Mutating an antibody Fv against an Adhaeribacter HTH domain

The target was an HTH cro/C1-type domain-containing protein from Adhaeribacter, possibly a single domain of it: MNKDFDRTQLLKTALNHSSITIDELANRLGLTPILLYHNLESEEEGDQTVKAVATGLGIPTSYFEGKYYYNERGQLVPSAPK

The starting Fv, numbered sequentially along each chain, was: VH: QVQLQESGPGLVKPSETLSLTCTVSGGSIISLFVFWGWIRQPPGKGLEWIGSINFNETTNYNPSLKSRVTISVDTSKNQFSLKMNSMTAADTAVYYCARARMEFEDDEGNTAHFYFDYWGQGTLVTVSS VL: QSALTQPPSVSGAPGQRVAISCTGSSANTVGLGGFHWYQQLPRTAPKLLIYGNDKRPSGVPDRFSGSQSGTSASLVITGLQPEDEADYFCQSYYFIISVVVFGTGTKVTVL

Predicted structure:
Amino acid sequence: MNKDFDRTQLLKTALNHSSITIDELANRLGLTPILLYHNLESEEEGDQTVKAVATGLGIPTSYFEGKYYYNERGQLVPSAPK
Amino acid sequence: QVQLQESGPGLVKPSETLSLTCTVSGGSIISLFVFWGWIRQPPGKGLEWIGSINFNETTNYNPSLKSRVTISVDTSKNQFSLKMNSMTAADTAVYYCARARMEFEDDEGNTAHFYFDYWGQGTLVTVSS
Amino acid sequence: QSALTQPPSVSGAPGQRVAISCTGSSANTVGLGGFHWYQQLPRTAPKLLIYGNDKRPSGVPDRFSGSQSGTSASLVITGLQPEDEADYFCQSYYFIISVVVFGTGTKVTVL
């Protein structure tokens, strides 16, 4: 797992491009917003939480690995290979 | 192995409130991406989801029943409960408690699965004068 | 929300193949998730038979299989046996609104 990417910042970016709030996302996942952000950064629960968040937002799980970004038009597009 | 057992009265008078409790054994009610649900089945008919709750008190209800249903959890007793107001003869059914798992696909399908892997034996509730 | 539609009954002789359809409404396609199936033997609680469209829990024979296409799912029983005579329910989940829906149920009769 690549840990160079800030999962919390990536989530905030994705929420800004979505039609749902952190409260709506957390509720669908059975979490509170505070617990969701905590689990996202957790070594034990982070990977499972990333899958849940990606599903809840309708975006690829690999977005949280830096493999996608939002372009200037707000579209989610693949990042260039490294 | 997780086991669930419903308890409560089997007879309720019209207009009164049904109160049921489900006791969970063989596992903790505190579990990530697990929900605890109530489902009912009128005699000879199909299954109707009533609602679900998790350890964090995230609660969801069948929209057709929401106005008269309350589901609660007591993590210290490893129990969750159903309260349904204004009972009528149409509410006569077997009431089940069940454990639900919420799982997420990792294959870019963005599919959420929500399914009941353990069920209680059910308790018949009759609404009668 | 409307229940998932299943045929009321299907039948087959021992050893035969039967299939049960489960169809969601096209008007309610938003956020419909995977499909799961339950077997309910007479006077018993439902038991999970298939989850995640096509996965079998431990102890479920491989003659039971599931599949999904769009807002529809199918349960197939091959090598039909007398003990398969039961009611079968499909179930799915509208994730966006957090609502569980069950199918209308299918009685399988073994001739």

All structures and binding changes here are computational predictions, not observations.

The first variant combined heavy-chain L32Y, F104L and D106E with light-chain I96P and was predicted to associate far less readily than the starting design, which remained the incumbent. The original residues had met target E45, the L29/K51/A52/T55 patch, K51 and R28, respectively. The variant could not be placed reliably, but proline necessarily lacks the backbone NH that I96 may have offered R28.

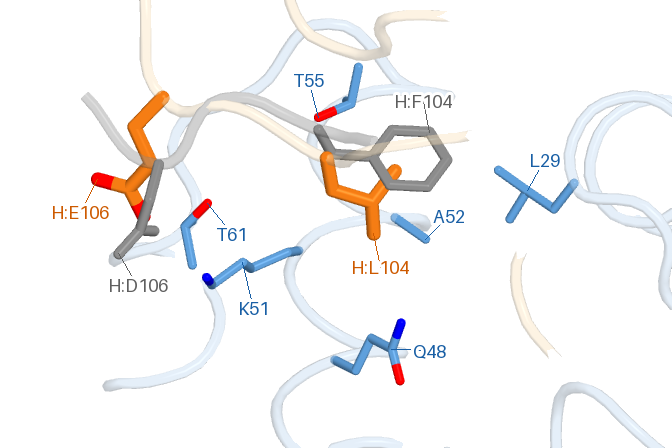
Heavy-chain F104L and D106E, overlaid on the earlier pose near target L29, K51, A52 and T55, with old side chains gray, new ones orange and target residues blue. Throughout, dashed lines are the polar contacts of just the one model drawn; the discussion ignores those that don't recur across predictions.

With heavy-chain D106T and light-chain S98F, predicted binding weakened. T106 still lay against target K51 but lacked the complementary charge, while F98, like the serine, only grazed R28. Light-chain I96 also lost its packing against R28, so either site could have been responsible.

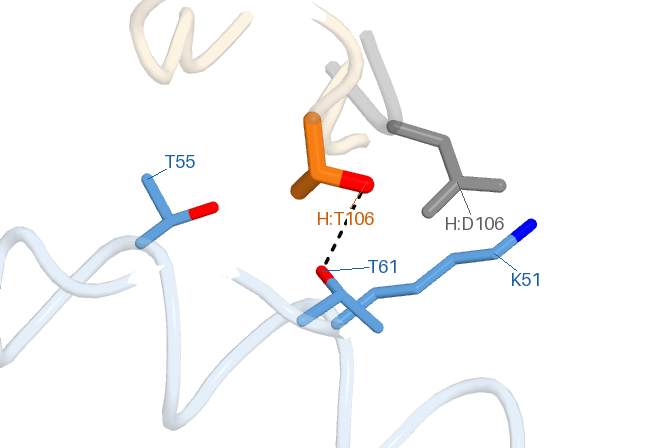
Heavy-chain D106T beside target K51, T55 and T61.

Heavy-chain D106N with light-chain I96T brought a predicted gain in complex formation, and this variant became the incumbent. Where aspartate had rested against target K51, asparagine hydrogen-bonded to T61 and the backbone of I59 and T61. An amide can donate as well as accept, which probably suited this loop. Heavy-chain N110 gained a bond to the target G58 backbone, while light-chain T96 preserved the contacts with R28.

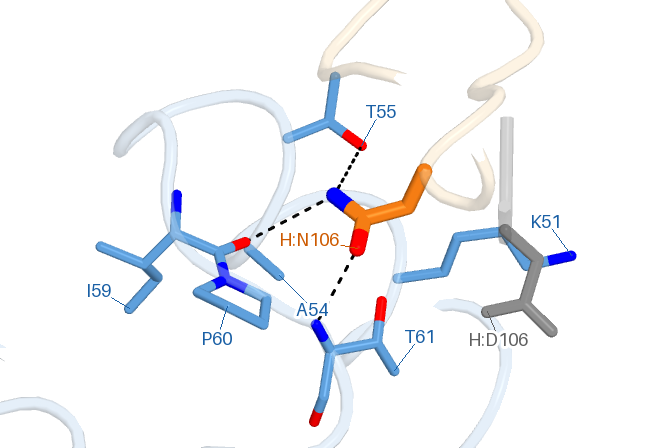
Heavy-chain D106N among target K51, I59, P60 and T61.

With heavy-chain N54S installed, the Fv was predicted to be an equivalent binder, and the incumbent stayed. Serine kept the hydrogen bond to the target G30 backbone and nestled against that glycine, while heavy-chain M102 picked up target L29. Either small polar residue apparently sufficed.

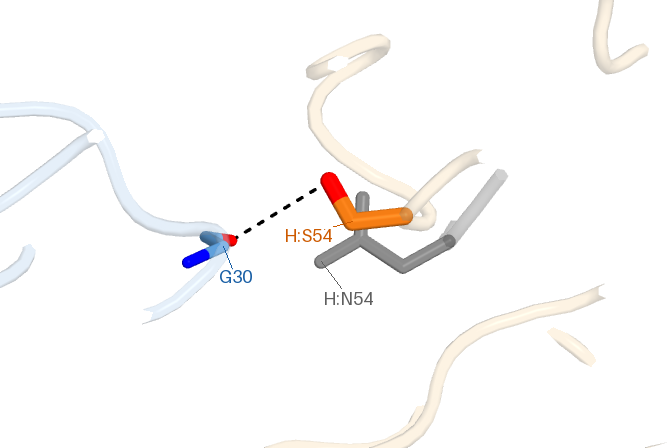
Heavy-chain N54S next to target G30.

The variant carrying heavy-chain F35W, N54S, N56D and T58I was predicted to associate more readily and took over as incumbent. N56 had only skirted the target's G30–T32 loop and L35; D56 lay against L31 and L35 and hydrogen-bonded to both the side chain and backbone of T32. The more hydrophobic I58 extended threonine's G30 contact to N27 and L31, while W35 and S54 stayed on G30. Heavy-chain L32 and F55 also reached target L31, and F33 reached T49. The new contacts suggested positions 56 and 58 as the main contributors, though neither was isolated.

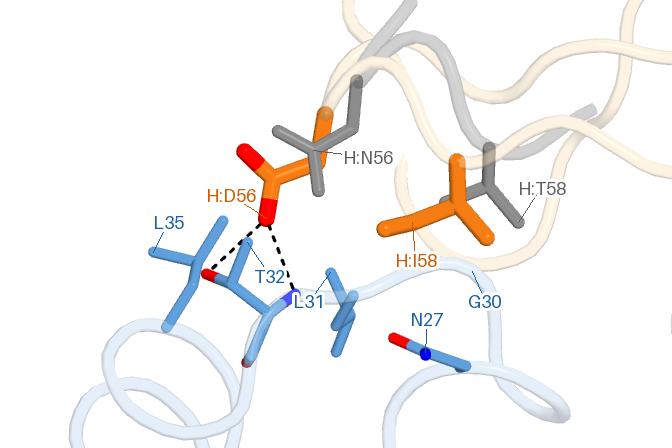
Heavy-chain N56D and T58I along target N27, G30, L31, T32 and L35.

For heavy-chain F33Y, D56E, F104Y and N106Q, predicted binding was greatly weakened. Y33 gained a hydrogen bond to target T49, but the longer E56 lost the T32 backbone, Q106 lost its bond to T55, and Y104 gave up L29 and the K51 backbone. Each mutation was conservative, yet together they seemed to oversize a close fit.

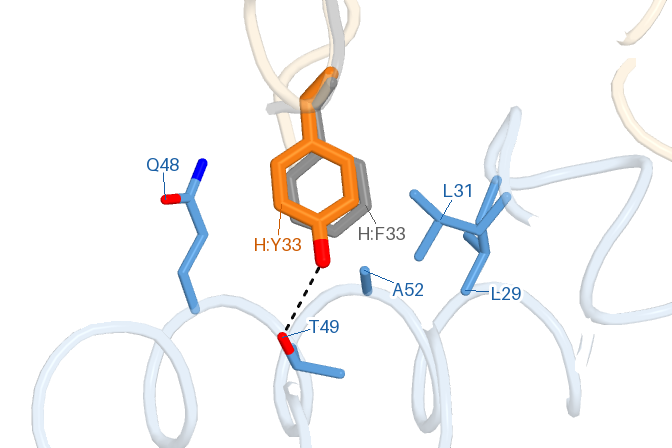
Heavy-chain F33Y near target L31, Q48, T49 and A52.

Heavy-chain F33S, I58H and T111E with light-chain S98R produced a large predicted loss. Serine left only a glancing contact with target Q48 where the ring had covered Q48, T49 and A52. H58 added a bond to the target L31 backbone, but neighbouring D56 lost L35 and a bond to T32. Light-chain R98 formed a salt bridge with target E24 while approaching the like-charged R28, and heavy-chain E111 remained peripheral. The new polar bonds evidently did not compensate.

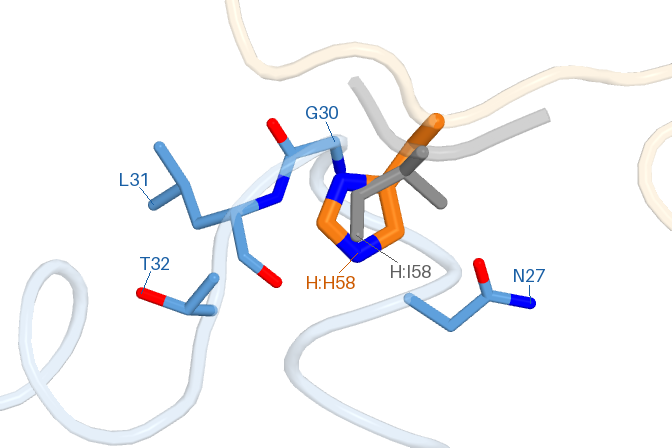
Heavy-chain I58H beside target N27, G30, L31 and T32.

With heavy-chain F33T, S54N, M102Y and A112Y installed, the Fv was predicted to be a far inferior binder. No dependable complex emerged. Asparagine at 54 had been tolerated before, so suspicion fell on the missing ring at 33 and on the bulky tyrosines, which replaced residues near target L29 and T55.

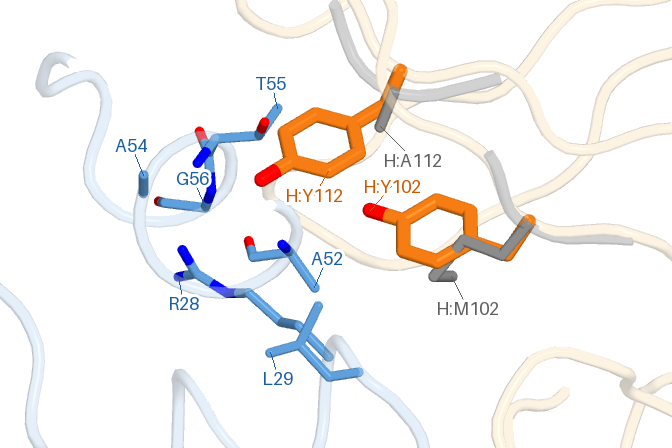
Heavy-chain A112Y and M102Y, overlaid on the earlier pose near target L29, A52 and T55.

The heavy-chain A112V variant was predicted to associate more readily and became the incumbent. Valine, like alanine, only brushed target T55, so the contacts did not explain the gain. A β-branched side chain may have steadied CDR-H3.

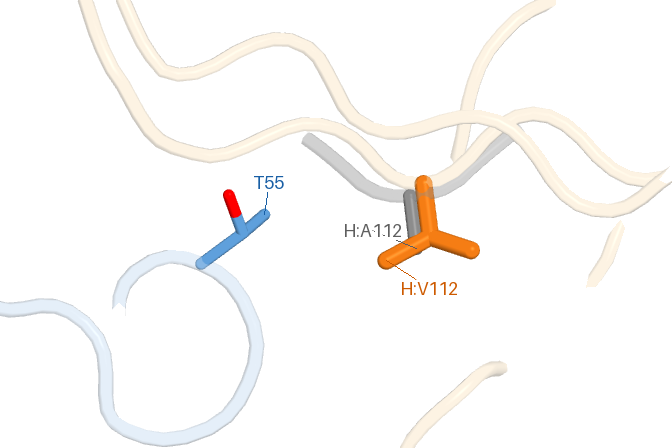
Heavy-chain A112V near target T55.

With heavy-chain L32F, F33P, F104M and N106G, predicted binding fell sharply. F32 lost target E45, P33 retained only Q48, and M104 stayed on A52 and T55 but no longer reached L29. Glycine, having no side chain, gave up the bonds from position 106 to target T55, I59 and T61.

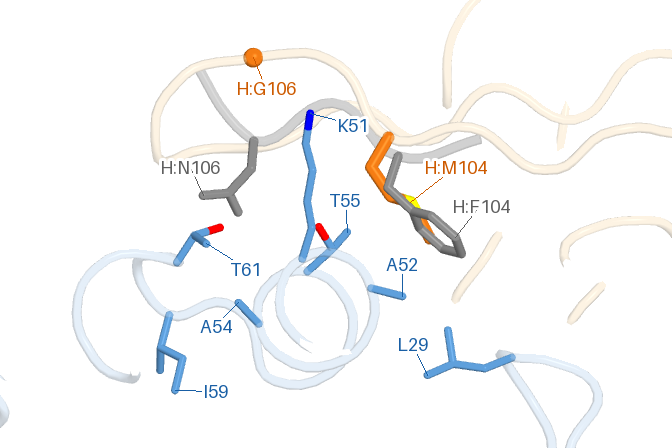
Heavy-chain F104M and N106G among target L29, K51, A52, T55, I59 and T61.

The predicted consequence of heavy-chain F33L and F104L was a large loss in complex formation. L33 held target Q48 and A52 but not T49. L104 kept L29, A52 and T55 but lost the backbone bond to K51, and heavy-chain M102 left L29. Hydrophobicity alone seemed insufficient, with at least one site needing the breadth of a phenyl ring.

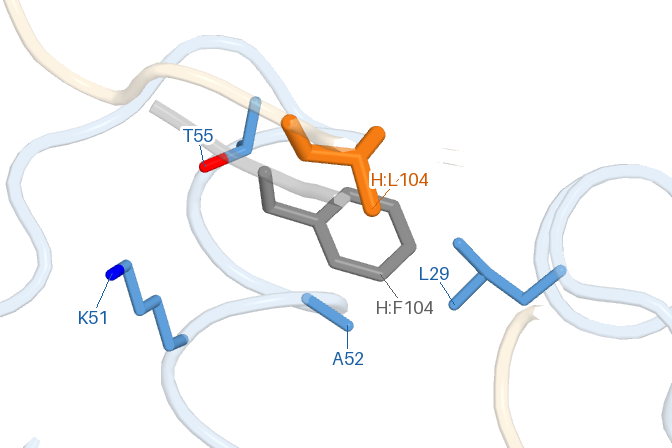
Heavy-chain F104L against target L29, K51, A52 and T55.

Heavy-chain F33N and V112I made a far inferior binder in the prediction. I112 now made real contact with target T55, but N33 merely grazed Q48 and abandoned T49 and A52. Heavy-chain D56 and light-chain T96 also lost packing against target T32 and R28, respectively. Removing the ring was the likelier cause, given the earlier variants at 33.

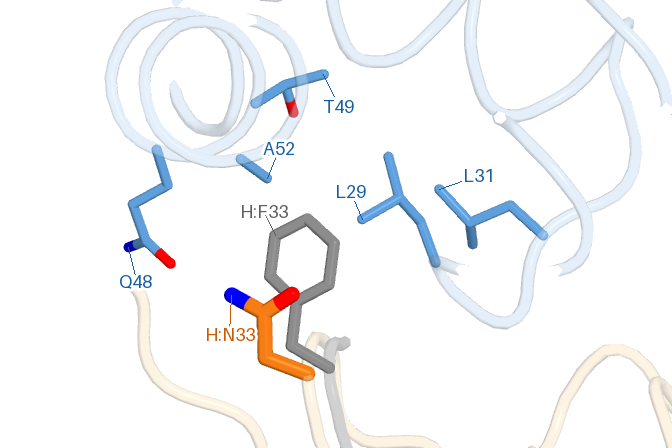
Heavy-chain F33N near target Q48, T49 and A52.

A variant restoring starting residues through heavy-chain D56N, I58T and N106D and light-chain T96I was predicted to associate less readily than the incumbent. N56 exchanged the target T32 bonds for one to the G30 backbone, and T58 kept only N27. D106 returned to K51, retaining a bond to T61 but losing T55 and I59, while light-chain I96 kept just its backbone bond to R28. This supported the earlier mutations as a group.

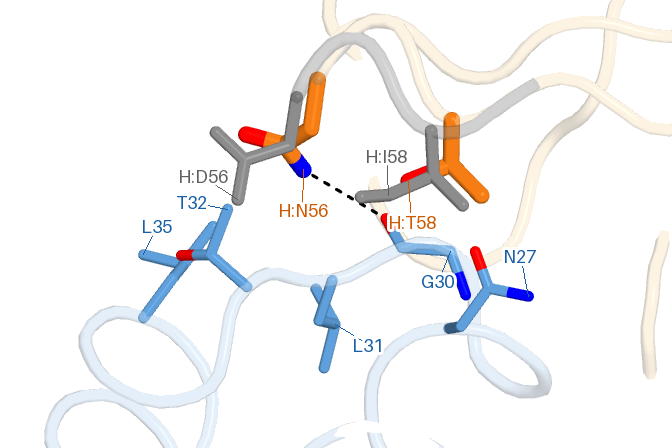
Heavy-chain D56N and I58T along target N27, G30, L31, T32 and L35.

For heavy-chain L32M, S54T, F104Y and N106S, modelled binding was much weaker. M32 traded target L31 and Q48 for L35, T54 lost the bond to G30, and Y104 lost the backbone bond to K51. The shorter S106 reached only T61. Heavy-chain F33, although unchanged, slipped off target T49 and A52, suggesting that the disturbance had spread.

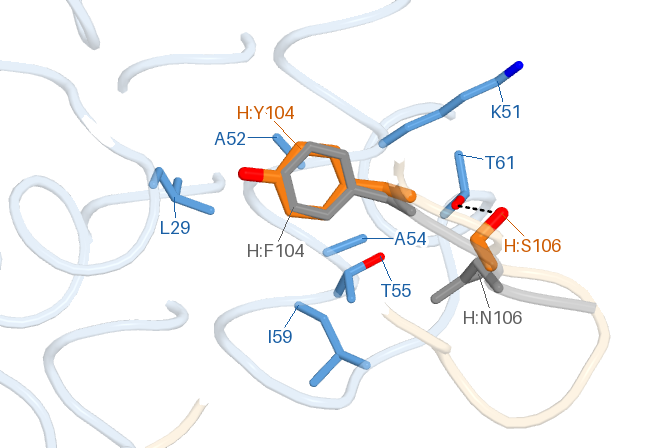
Heavy-chain F104Y and N106S among target L29, K51, A52, T55, I59 and T61.

Heavy-chain L32R and W35E with light-chain F95Y and T96D gave a large predicted loss. The variant's placement was too uncertain to read contacts from. Charges had replaced hydrophobic side chains against target L31 and G30, plausibly at a desolvation cost, and light-chain position 95 had gained a hydroxyl where phenylalanine met R28, L29 and G56. Any attraction between light-chain D96 and target R28 did not rescue it.

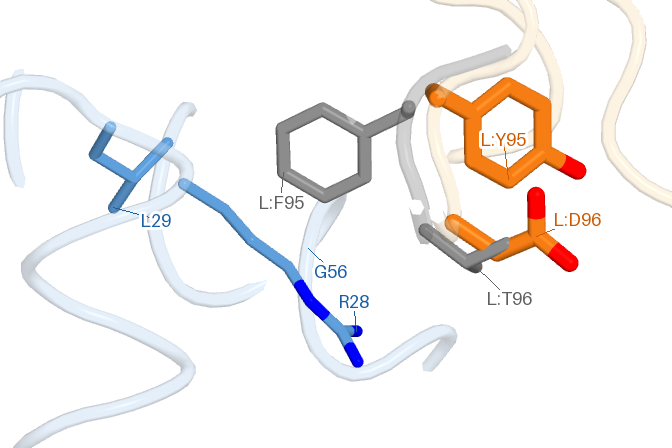
Light-chain F95Y and T96D, overlaid on the earlier pose near target R28, L29 and G56.

With heavy-chain L32I, F33E, D56N and I58L installed, the Fv was predicted to bind far worse, and no trustworthy pose was obtained. Glutamate put a charge where the ring had covered target Q48, T49 and A52, N56 removed the carboxylate that had engaged T32, and the other mutations altered the branching of side chains against L31. Their effects could not be separated.

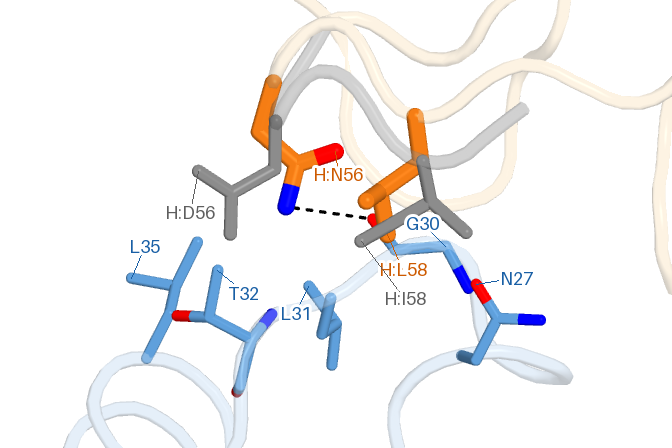
Heavy-chain D56N and I58L near target N27, G30, L31, T32 and L35.

The best design overall carried heavy-chain F35W, N54S, N56D, T58I, D106N and A112V with light-chain I96T. It had a confidently modelled interface and was predicted to bind far better than the start: VH: QVQLQESGPGLVKPSETLSLTCTVSGGSIISLFVWWGWIRQPPGKGLEWIGSISFDEITNYNPSLKSRVTISVDTSKNQFSLKMNSMTAADTAVYYCARARMEFENDEGNTVHFYFDYWGQGTLVTVSS VL: QSALTQPPSVSGAPGQRVAISCTGSSANTVGLGGFHWYQQLPRTAPKLLIYGNDKRPSGVPDRFSGSQSGTSASLVITGLQPEDEADYFCQSYYFTISVVVFGTGTKVTVL

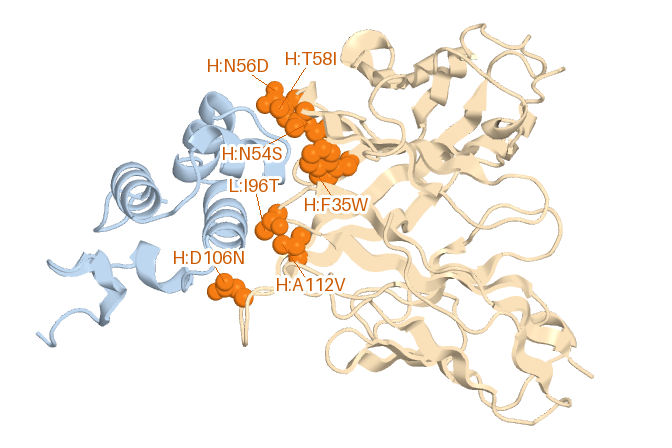
The whole final complex, with the target pale blue, the Fv pale orange and side chains differing from the start shown as orange spheres.

For this target, the predictions favored a hydrophobic centre with precisely sized polar residues around it. Phenylalanine was preferred at heavy-chain 33, over target Q48, T49 and A52, and at heavy-chain 104, over L29, A52 and T55. Every variant replacing either fared far worse, although none changed one alone. Light-chain F95 and T96 covered target R28, the latter bonding through its backbone.

Along the target's G30–T32 loop, the favored heavy-chain combination was hydrophobic L32, W35, F55 and I58, serine or asparagine at 54 for the G30 backbone, and aspartate at 56 for T32. In CDR-H3, the predictions favored asparagine at 106, bonding to target T55, I59 and T61, and valine over alanine at 112. They argued against shrinking or hydroxylating the central rings, putting charges on hydrophobic contacts, and changing the reach of the polar side chains at heavy-chain 56 and 106.